Designing a minibinder against a JAB domain protein

The target is a JAB domain-containing protein from Alphaproteobacteria: MQPLIDLYLEGHTVERCGFIFRDGSIVEIDNVHSEPERGFRMDPKQILEHVDNPDLVGTWHTHPGGDPNLSQEDYAGFLSWPHLEHHIVGELRGTPTVESFVIDNGLVLKK

The starting binder has 69 residues: GMSEEELKKKLKKLIVEYFKDDPDIEEDFEEVWPPLAEMIREEGIDPDKNFKDLVKKLYKVAKAMFGGR

Here is the predicted structure of the unmutated complex.
């Protein structure tokens, strides 16, 4: 997922989020969370622009300065979109890393 | 057929009940409704024939993906 690594390396203090498509392209959605340095909430109007695109295959978000591990809030959010793959970009021992997750039978599983 | 006002009222009631634990759900619905209503008008969608699909679309969009560390 080099485009997500490149985006992460731009440097940021707030979580960024968006969609990923079948051809590997990404789209960023505005993070409208009240505390964007600690969480994200995708702008619903921008979601509407993409939700019916048949090439939409996943979501992504960043953990600026943190690990790409699944939080309780991430778990709940991912379960709400069970047909997509979900990607978190963070750092493992200082190295930008993407972790990917799928939903199987109501459970979030690391891919 | 169902008027646009009747459709909004029905959809809002369903979404608010389904996401009753989300304090932002009413505000989210109000943000999504205008572009959704415009889509319905422009595409000539009959809400009586497509109600289930409209509920699914609203559900996906109105709850806005959220998370964090």
């Amino acid at each position: 997922m080099q485009p997500l690594i490149d985006l992460y390396l731009e440097g940021h203090t707030v979580e960024r989020c968006g969609f990923i498509f079948r051809d590997g392209s990404i789209v960023e959605i505005d993070n409208v969370h009240s505390e964007p340095e600690r969480g994200f909430r995708m702008d619903p109007k921008q979601i509407l622009e993409h939700v019916d695109n048949p090439d939409l295959v996943g979501t992504w978000h960043t953990h600026p300065g943190g690990d790409p591990n699944l939080s309780q809030e991430d778990y709940a959010g991912f379960l709400s979109w069970p047909h997509l793959e979900h990607h978190i970009v963070g750092e493992l021992r200082g190295t930008p890393t993407v972790e990917s997750f799928v939903i199987d039978n109501g459970l979030v599983l690391k891919k | 057929g169902m008027s646009e006002e009747e459709l909004k009222k029905k959809l809002k009631k369903l979404i608010v009940e389904y996401f009753k634990d989300d304090p932002d759900i009413e505000e989210d619905f109000e943000e999504v409704w205008p572009p959704l209503a415009e889509m319905i008008r422009e595409e000539g969608i009959d809400p009586d024939k497509n109600f289930k699909d409209l509920v699914k679309k609203l559900y996906k969009v109105a709850k806005a993906m959220f998370g964090g560390r």

The target site includes one helix carrying Pro44, Lys45, Ile47 and Leu48, and another carrying Gly77, Phe78 and Ser80. Nearby loops supply Phe40, Arg41, Asp52 and Trp81. The binder meets this surface with its second and third helices and its tail. Every structure and binding outcome here comes from computation, not measurement. Each round mutates the reference, meaning the best design so far.

1. What does K57E/K60R do in the binder's third helix? Result: It scores far below the starting design, which stays the reference. Binder Lys57 packs on target Leu48 and forms a salt bridge with Asp52, while binder Lys60 rests on target Val51. The variant has no reliable placement. Glutamate may repel Asp52, though the two mutations are not separated.

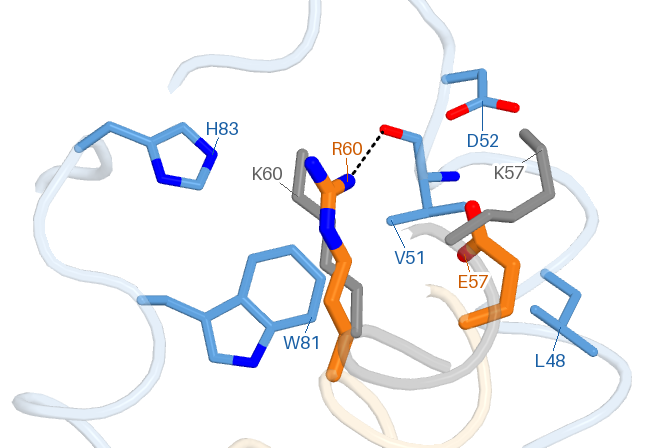
K57E/K60R near target Leu48, Val51 and Asp52, with old side chains gray, new ones orange and target residues blue. In every panel, a dashed line is a polar contact in that particular model; the text counts only contacts that most of the models share.

2. How does L36F fare in the second helix? Result: It is predicted to stabilize the complex and becomes the reference. Binder Leu36 only grazes target Leu48, whereas phenylalanine packs against it, probably burying more hydrophobic surface. Binder Lys60 also gains a salt bridge to target Asp52.

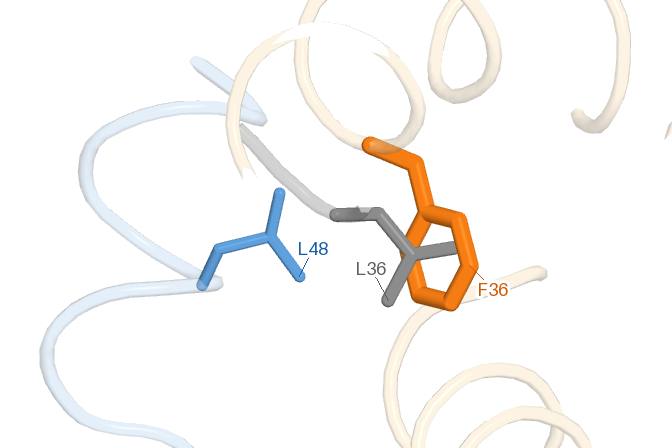
L36F beside target Leu48.

3. What follows from M65E/F66V, late in the third helix? Result: Predicted affinity is lower, so both are dropped. Binder Met65 lies in a largely hydrophobic target pocket, and glutamate keeps Phe40 and Met42 but loses Thr59, Trp81 and His86. Valine at 66 still touches target Arg41 but gives up Ala76 and Gly77. Either the added charge or the lost bulk could be responsible.

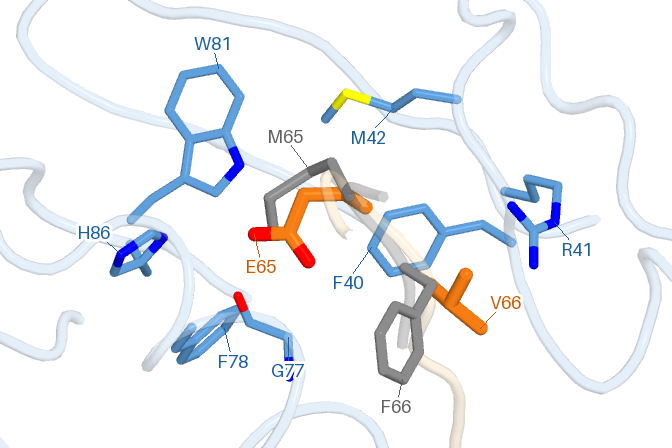
M65E/F66V with target Phe40, Arg41, Met42 and Trp81.

4. What about histidine in both the second helix and the tail, F36H/R69H? Result: The pair scores far below the reference. No dependable bound arrangement emerges. In the reference, binder Phe36 covers target Leu48, and binder Arg69 pairs with target Glu15 and hydrogen-bonds to nearby backbone. Polar histidine may suit Leu48 poorly, but its share is unknown.

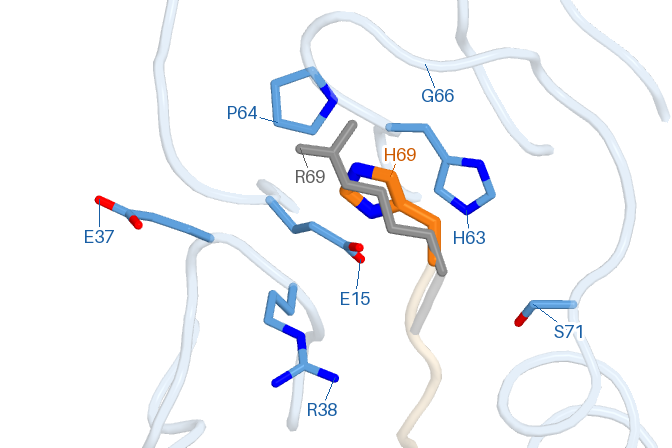
R69H near target Glu15, Arg38 and His63.

5. How does G67Y/R69L change things at the binder's C-terminal end? Result: It is predicted to destabilize the complex greatly and is discarded. Binder Gly67 makes a backbone hydrogen bond with target Phe40, and leucine cannot reproduce the Arg69 salt bridge. Tyrosine might crowd the site, but the variant's position is too uncertain to tell.

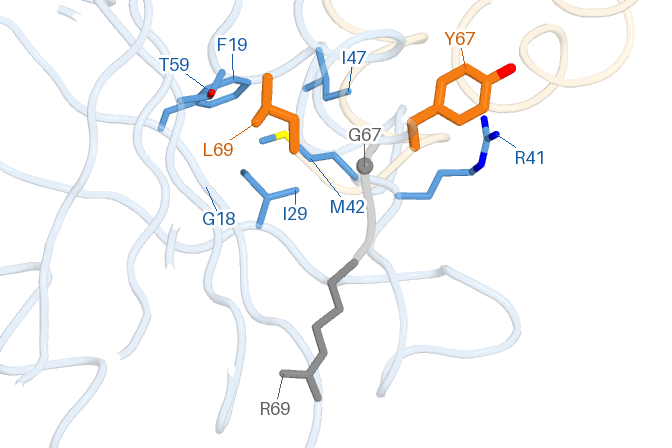
G67Y/R69L laid onto the earlier design's pose, near target Phe19, Met42 and Thr59.

6. Where does K63N/F66Y, in the third helix, land? Result: It scores below the reference. Binder Asn63 hydrogen-bonds to target Ser80, and binder Tyr66 to target Arg41. However, the ring leaves target Ala76 and Gly77, and binder Lys60 loses its bridge to target Asp52. The new bonds apparently do not repay these losses.

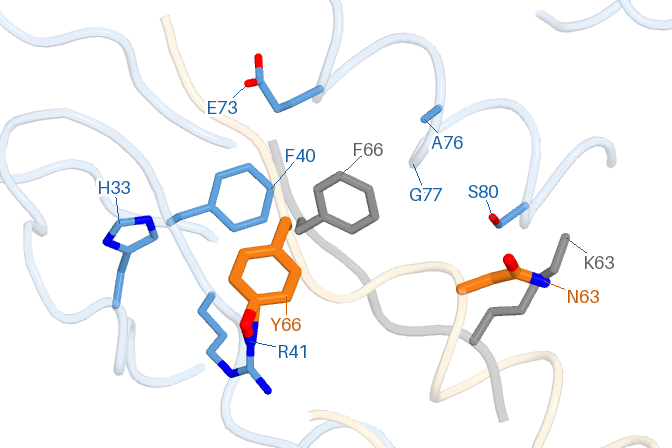
K63N/F66Y with target His33, Arg41 and Ser80.

7. And if those helix mutations are recombined as K57E/F66Y? Result: Predicted affinity is much lower, and the reference stands. As in round 1, the binder cannot be placed with confidence. Since Tyr66 allowed a bound pose in round 6, suspicion falls on replacing binder Lys57 with a negative charge facing target Asp52.

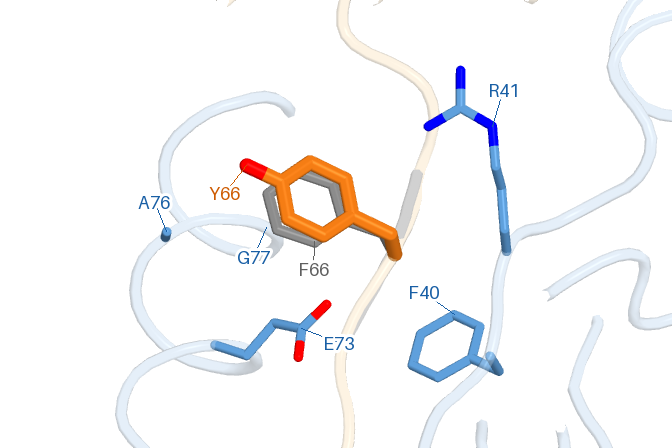
F66Y near target Arg41, Ala76 and Gly77.

8. What happens with D22R/R69G, in a binder loop and the tail? Result: The variant scores far above the reference and replaces it. Position 22 has no lasting target contact with either residue. Binder Gly69 gives up the bridge to target Glu15 and hydrogen-bonds through its backbone to target His63 and Asp74. Nearby, binder Ala64 gains target Ile47, while binder Met65 leaves target Met42. A smaller tail may let the helix reseat, though neither mutation is tested alone.

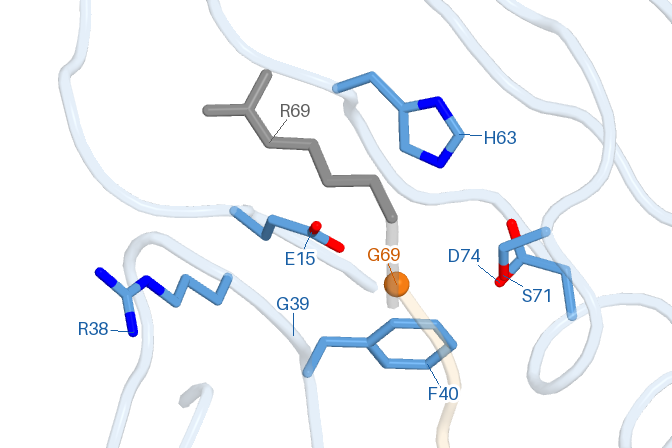
R69G near target Glu15, His63 and Asp74.

9. How does D28Y/M65L, spanning the second and third helices, compare? Result: It is predicted to destabilize the complex strongly and is not kept. Binder Tyr28 replaces aspartate's salt bridge to target Arg41 with a hydrogen bond and packing. Binder Met65 now rests on target Pro44, and leucine keeps that contact and adds Ile47. The lost charge pair is a plausible cause, though unproven.

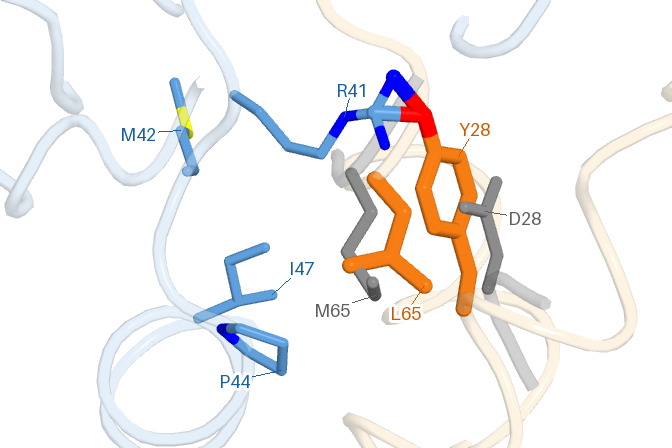
D28Y/M65L with target Arg41, Pro44 and Ile47.

10. What do two tyrosines, E31Y/G69Y, do in the second helix and tail? Result: Predicted affinity falls far below that of the reference. Binder Tyr31 packs on target Val32 and Pro44 but forfeits glutamate's salt bridge to Arg41. Binder Tyr69 trades backbone bonds with target His63 and Asp74 for one with Ser71. Both the missing charge and the bulkier tail could contribute.

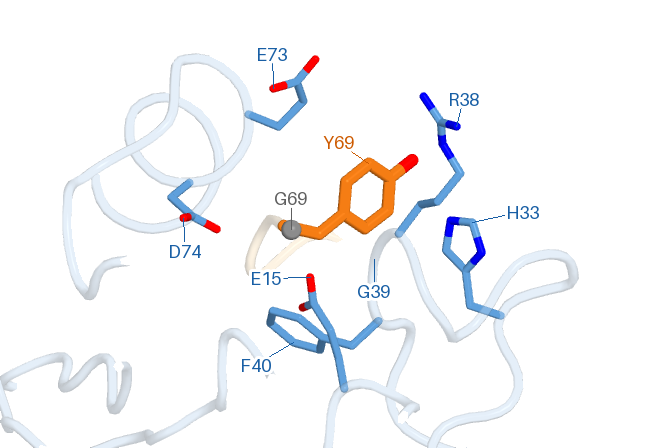
G69Y near target Phe40, Glu73 and Asp74.

11. What difference does one extra carbon, V61I, make in the third helix? Result: The design scores below the reference, so valine stays. Both binder residues pack on target Ile47 and Leu48, so the contacts do not explain the drop. The fit may simply be too snug for isoleucine.

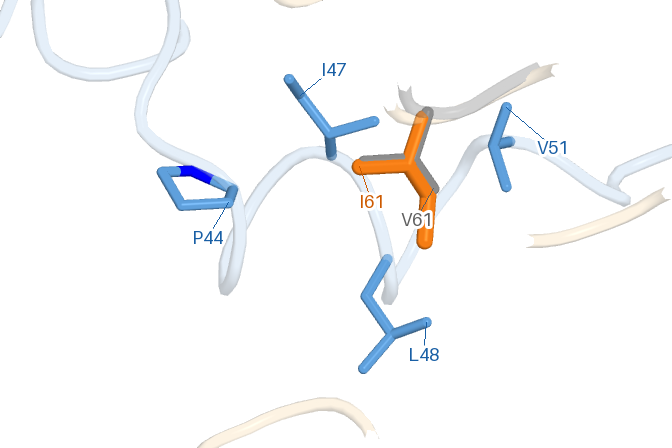
V61I beside target Ile47 and Leu48.

12. How does A64E fare, one turn further along? Result: Predicted affinity is far lower, and the mutation is dropped. Binder Ala64 tucks against target Ile47 and Trp81, and with glutamate no credible pose remains. A longer, charged side chain is probably hard to bury between these hydrophobic residues.

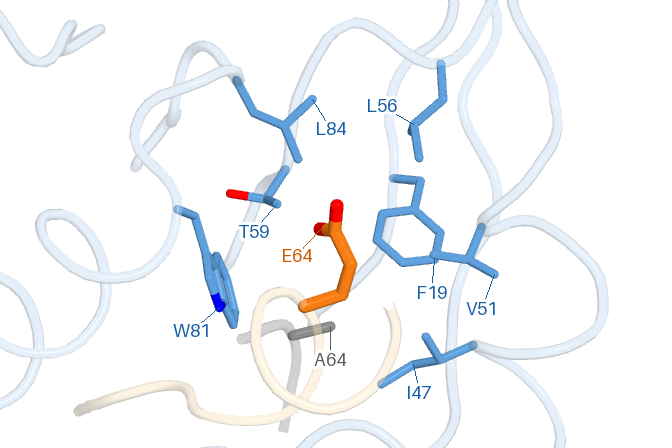
A64E near target Ile47, Val51 and Trp81.

13. What comes of F36M/G67L, in the second and third helices? Result: The pair is predicted to stabilize the complex and becomes the reference. Binder Met36 maintains the packing on target Leu48. Where binder Gly67 only brushes the surface, leucine settles against target Phe40, Thr59, Gly77, Phe78 and Trp81, largely the pocket that binder Met65 once held. Filling it is the likelier source of the gain, although the mutations arrive together.

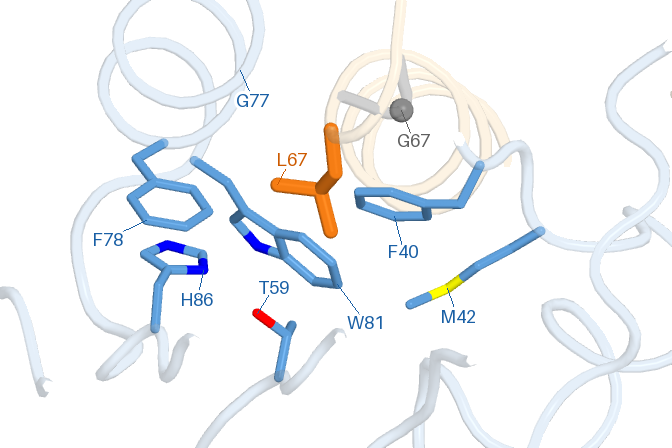
G67L with target Phe40, Thr59, Gly77, Phe78 and Trp81.

14. Where does N50D/F66L, both in the third helix, leave the design? Result: It scores far below the reference. Binder position 50 stays clear of the target, and position 66 makes only glancing contact either way. Yet binder Asp28 loses its bridge to target Arg41, and binder Pro35 leaves target Lys45 and Leu48, suggesting that the binder shifts.

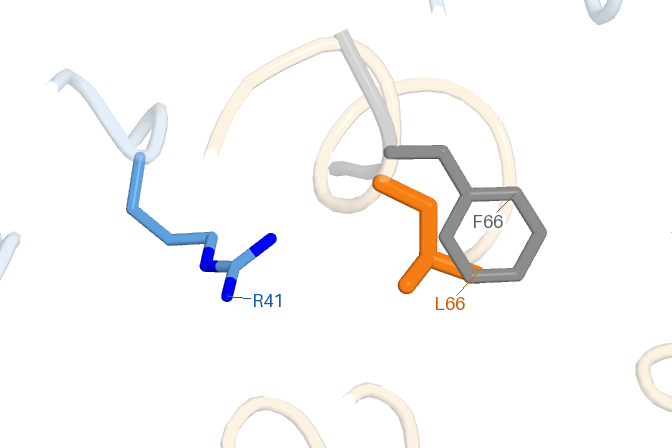
F66L beside target Arg41.

15. What does P35A do in the second helix? Result: Predicted affinity is lower, so proline is retained. Binder Pro35 packs on target Lys45 and Leu48, whereas alanine touches Pro44 instead. Binder Met36 also loses target Leu48. Proline's rigid ring may shape the helix so that both residues meet this patch.

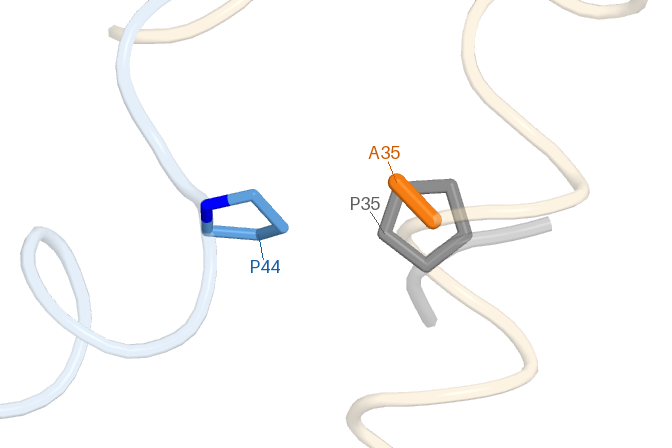
P35A near target Pro44, with the old binder laid onto the new pose.

16. What about F66L by itself? Result: It is predicted to destabilize the complex severely, so N50D is not needed to explain round 14. Binder Pro35 again leaves target Lys45 and Leu48, and binder Met36 loses Leu48 too. The faint direct contacts of binder Phe66 cannot account for this; its ring may instead support the binder's own helix packing.

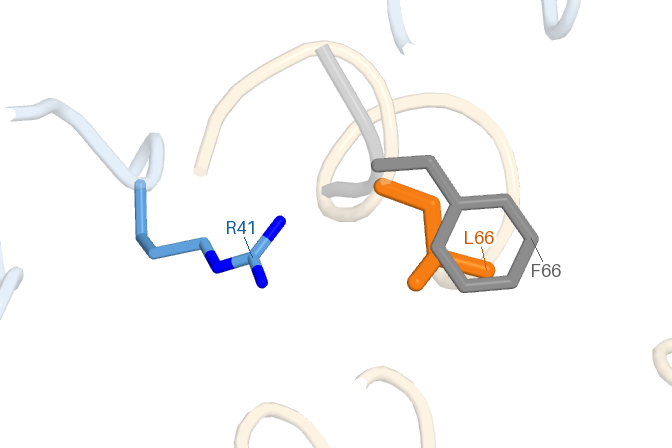
F66L on its own, near target Arg41.

17. How does V32A/M36F play out in the second helix? Result: The variant scores far below the reference and is set aside. Binder Val32 lightly touches target Pro44 and Leu48, while alanine moves to Arg41. Binder Phe36 lands on target Pro44 rather than Leu48, and the salt bridge from binder Asp28 disappears. Phenylalanine served well earlier, so the cause may be the smaller residue 32 or the changed surroundings.

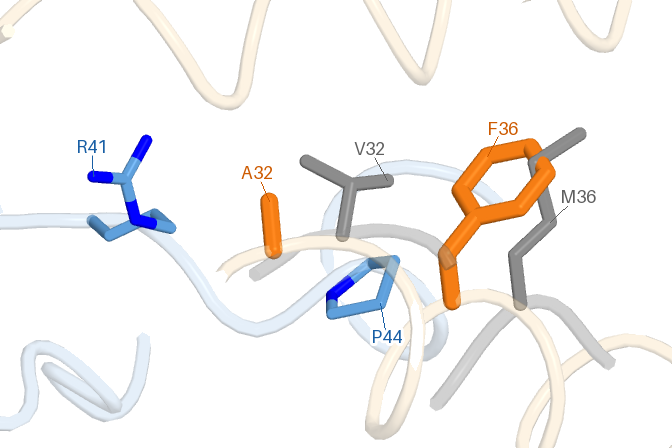
V32A/M36F near target Arg41 and Pro44, with the old binder laid onto the new pose.

The best design comes from round 13. It carries D22R/L36M/G67L/R69G, scores far above the start and has a confidently predicted interface: GMSEEELKKKLKKLIVEYFKDRPDIEEDFEEVWPPMAEMIREEGIDPDKNFKDLVKKLYKVAKAMFLGG

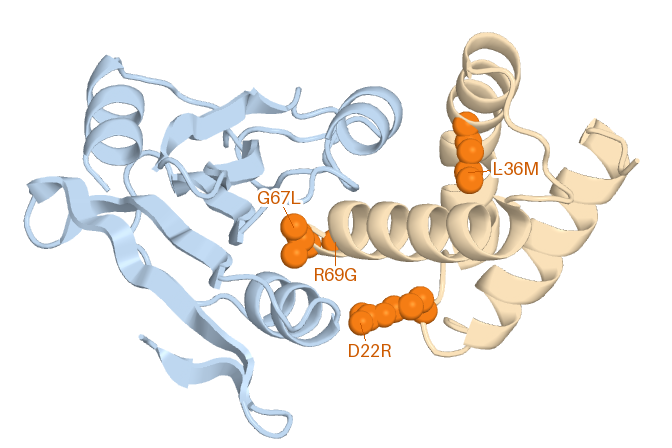
The final complex, with the target pale blue, the binder pale orange and side chains that differ from the start as orange spheres.

The predictions favor a hydrophobic center with matched charges around it. On the binder, Leu67 fills the pocket by target Phe40, Phe78 and Trp81. Compact Val61 and Ala64 fit against target Ile47, while Pro35 and methionine or phenylalanine at 36 cover target Leu48. Acidic binder residues 28 and 31 pair with target Arg41, and binder lysines 57 and 60 pair with target Asp52. Binder Arg22 hydrogen-bonds to target Ser80 in the final model, and glycine appears to suit the tail at 69.

The predictions disfavor glutamate at binder position 64 and extra bulk at 61. They also argue against replacing Pro35, or Phe66 despite its slight contact. Judging from paired mutations only, it also seems best to avoid negative charge at 57 and tyrosine in place of the acids facing target Arg41.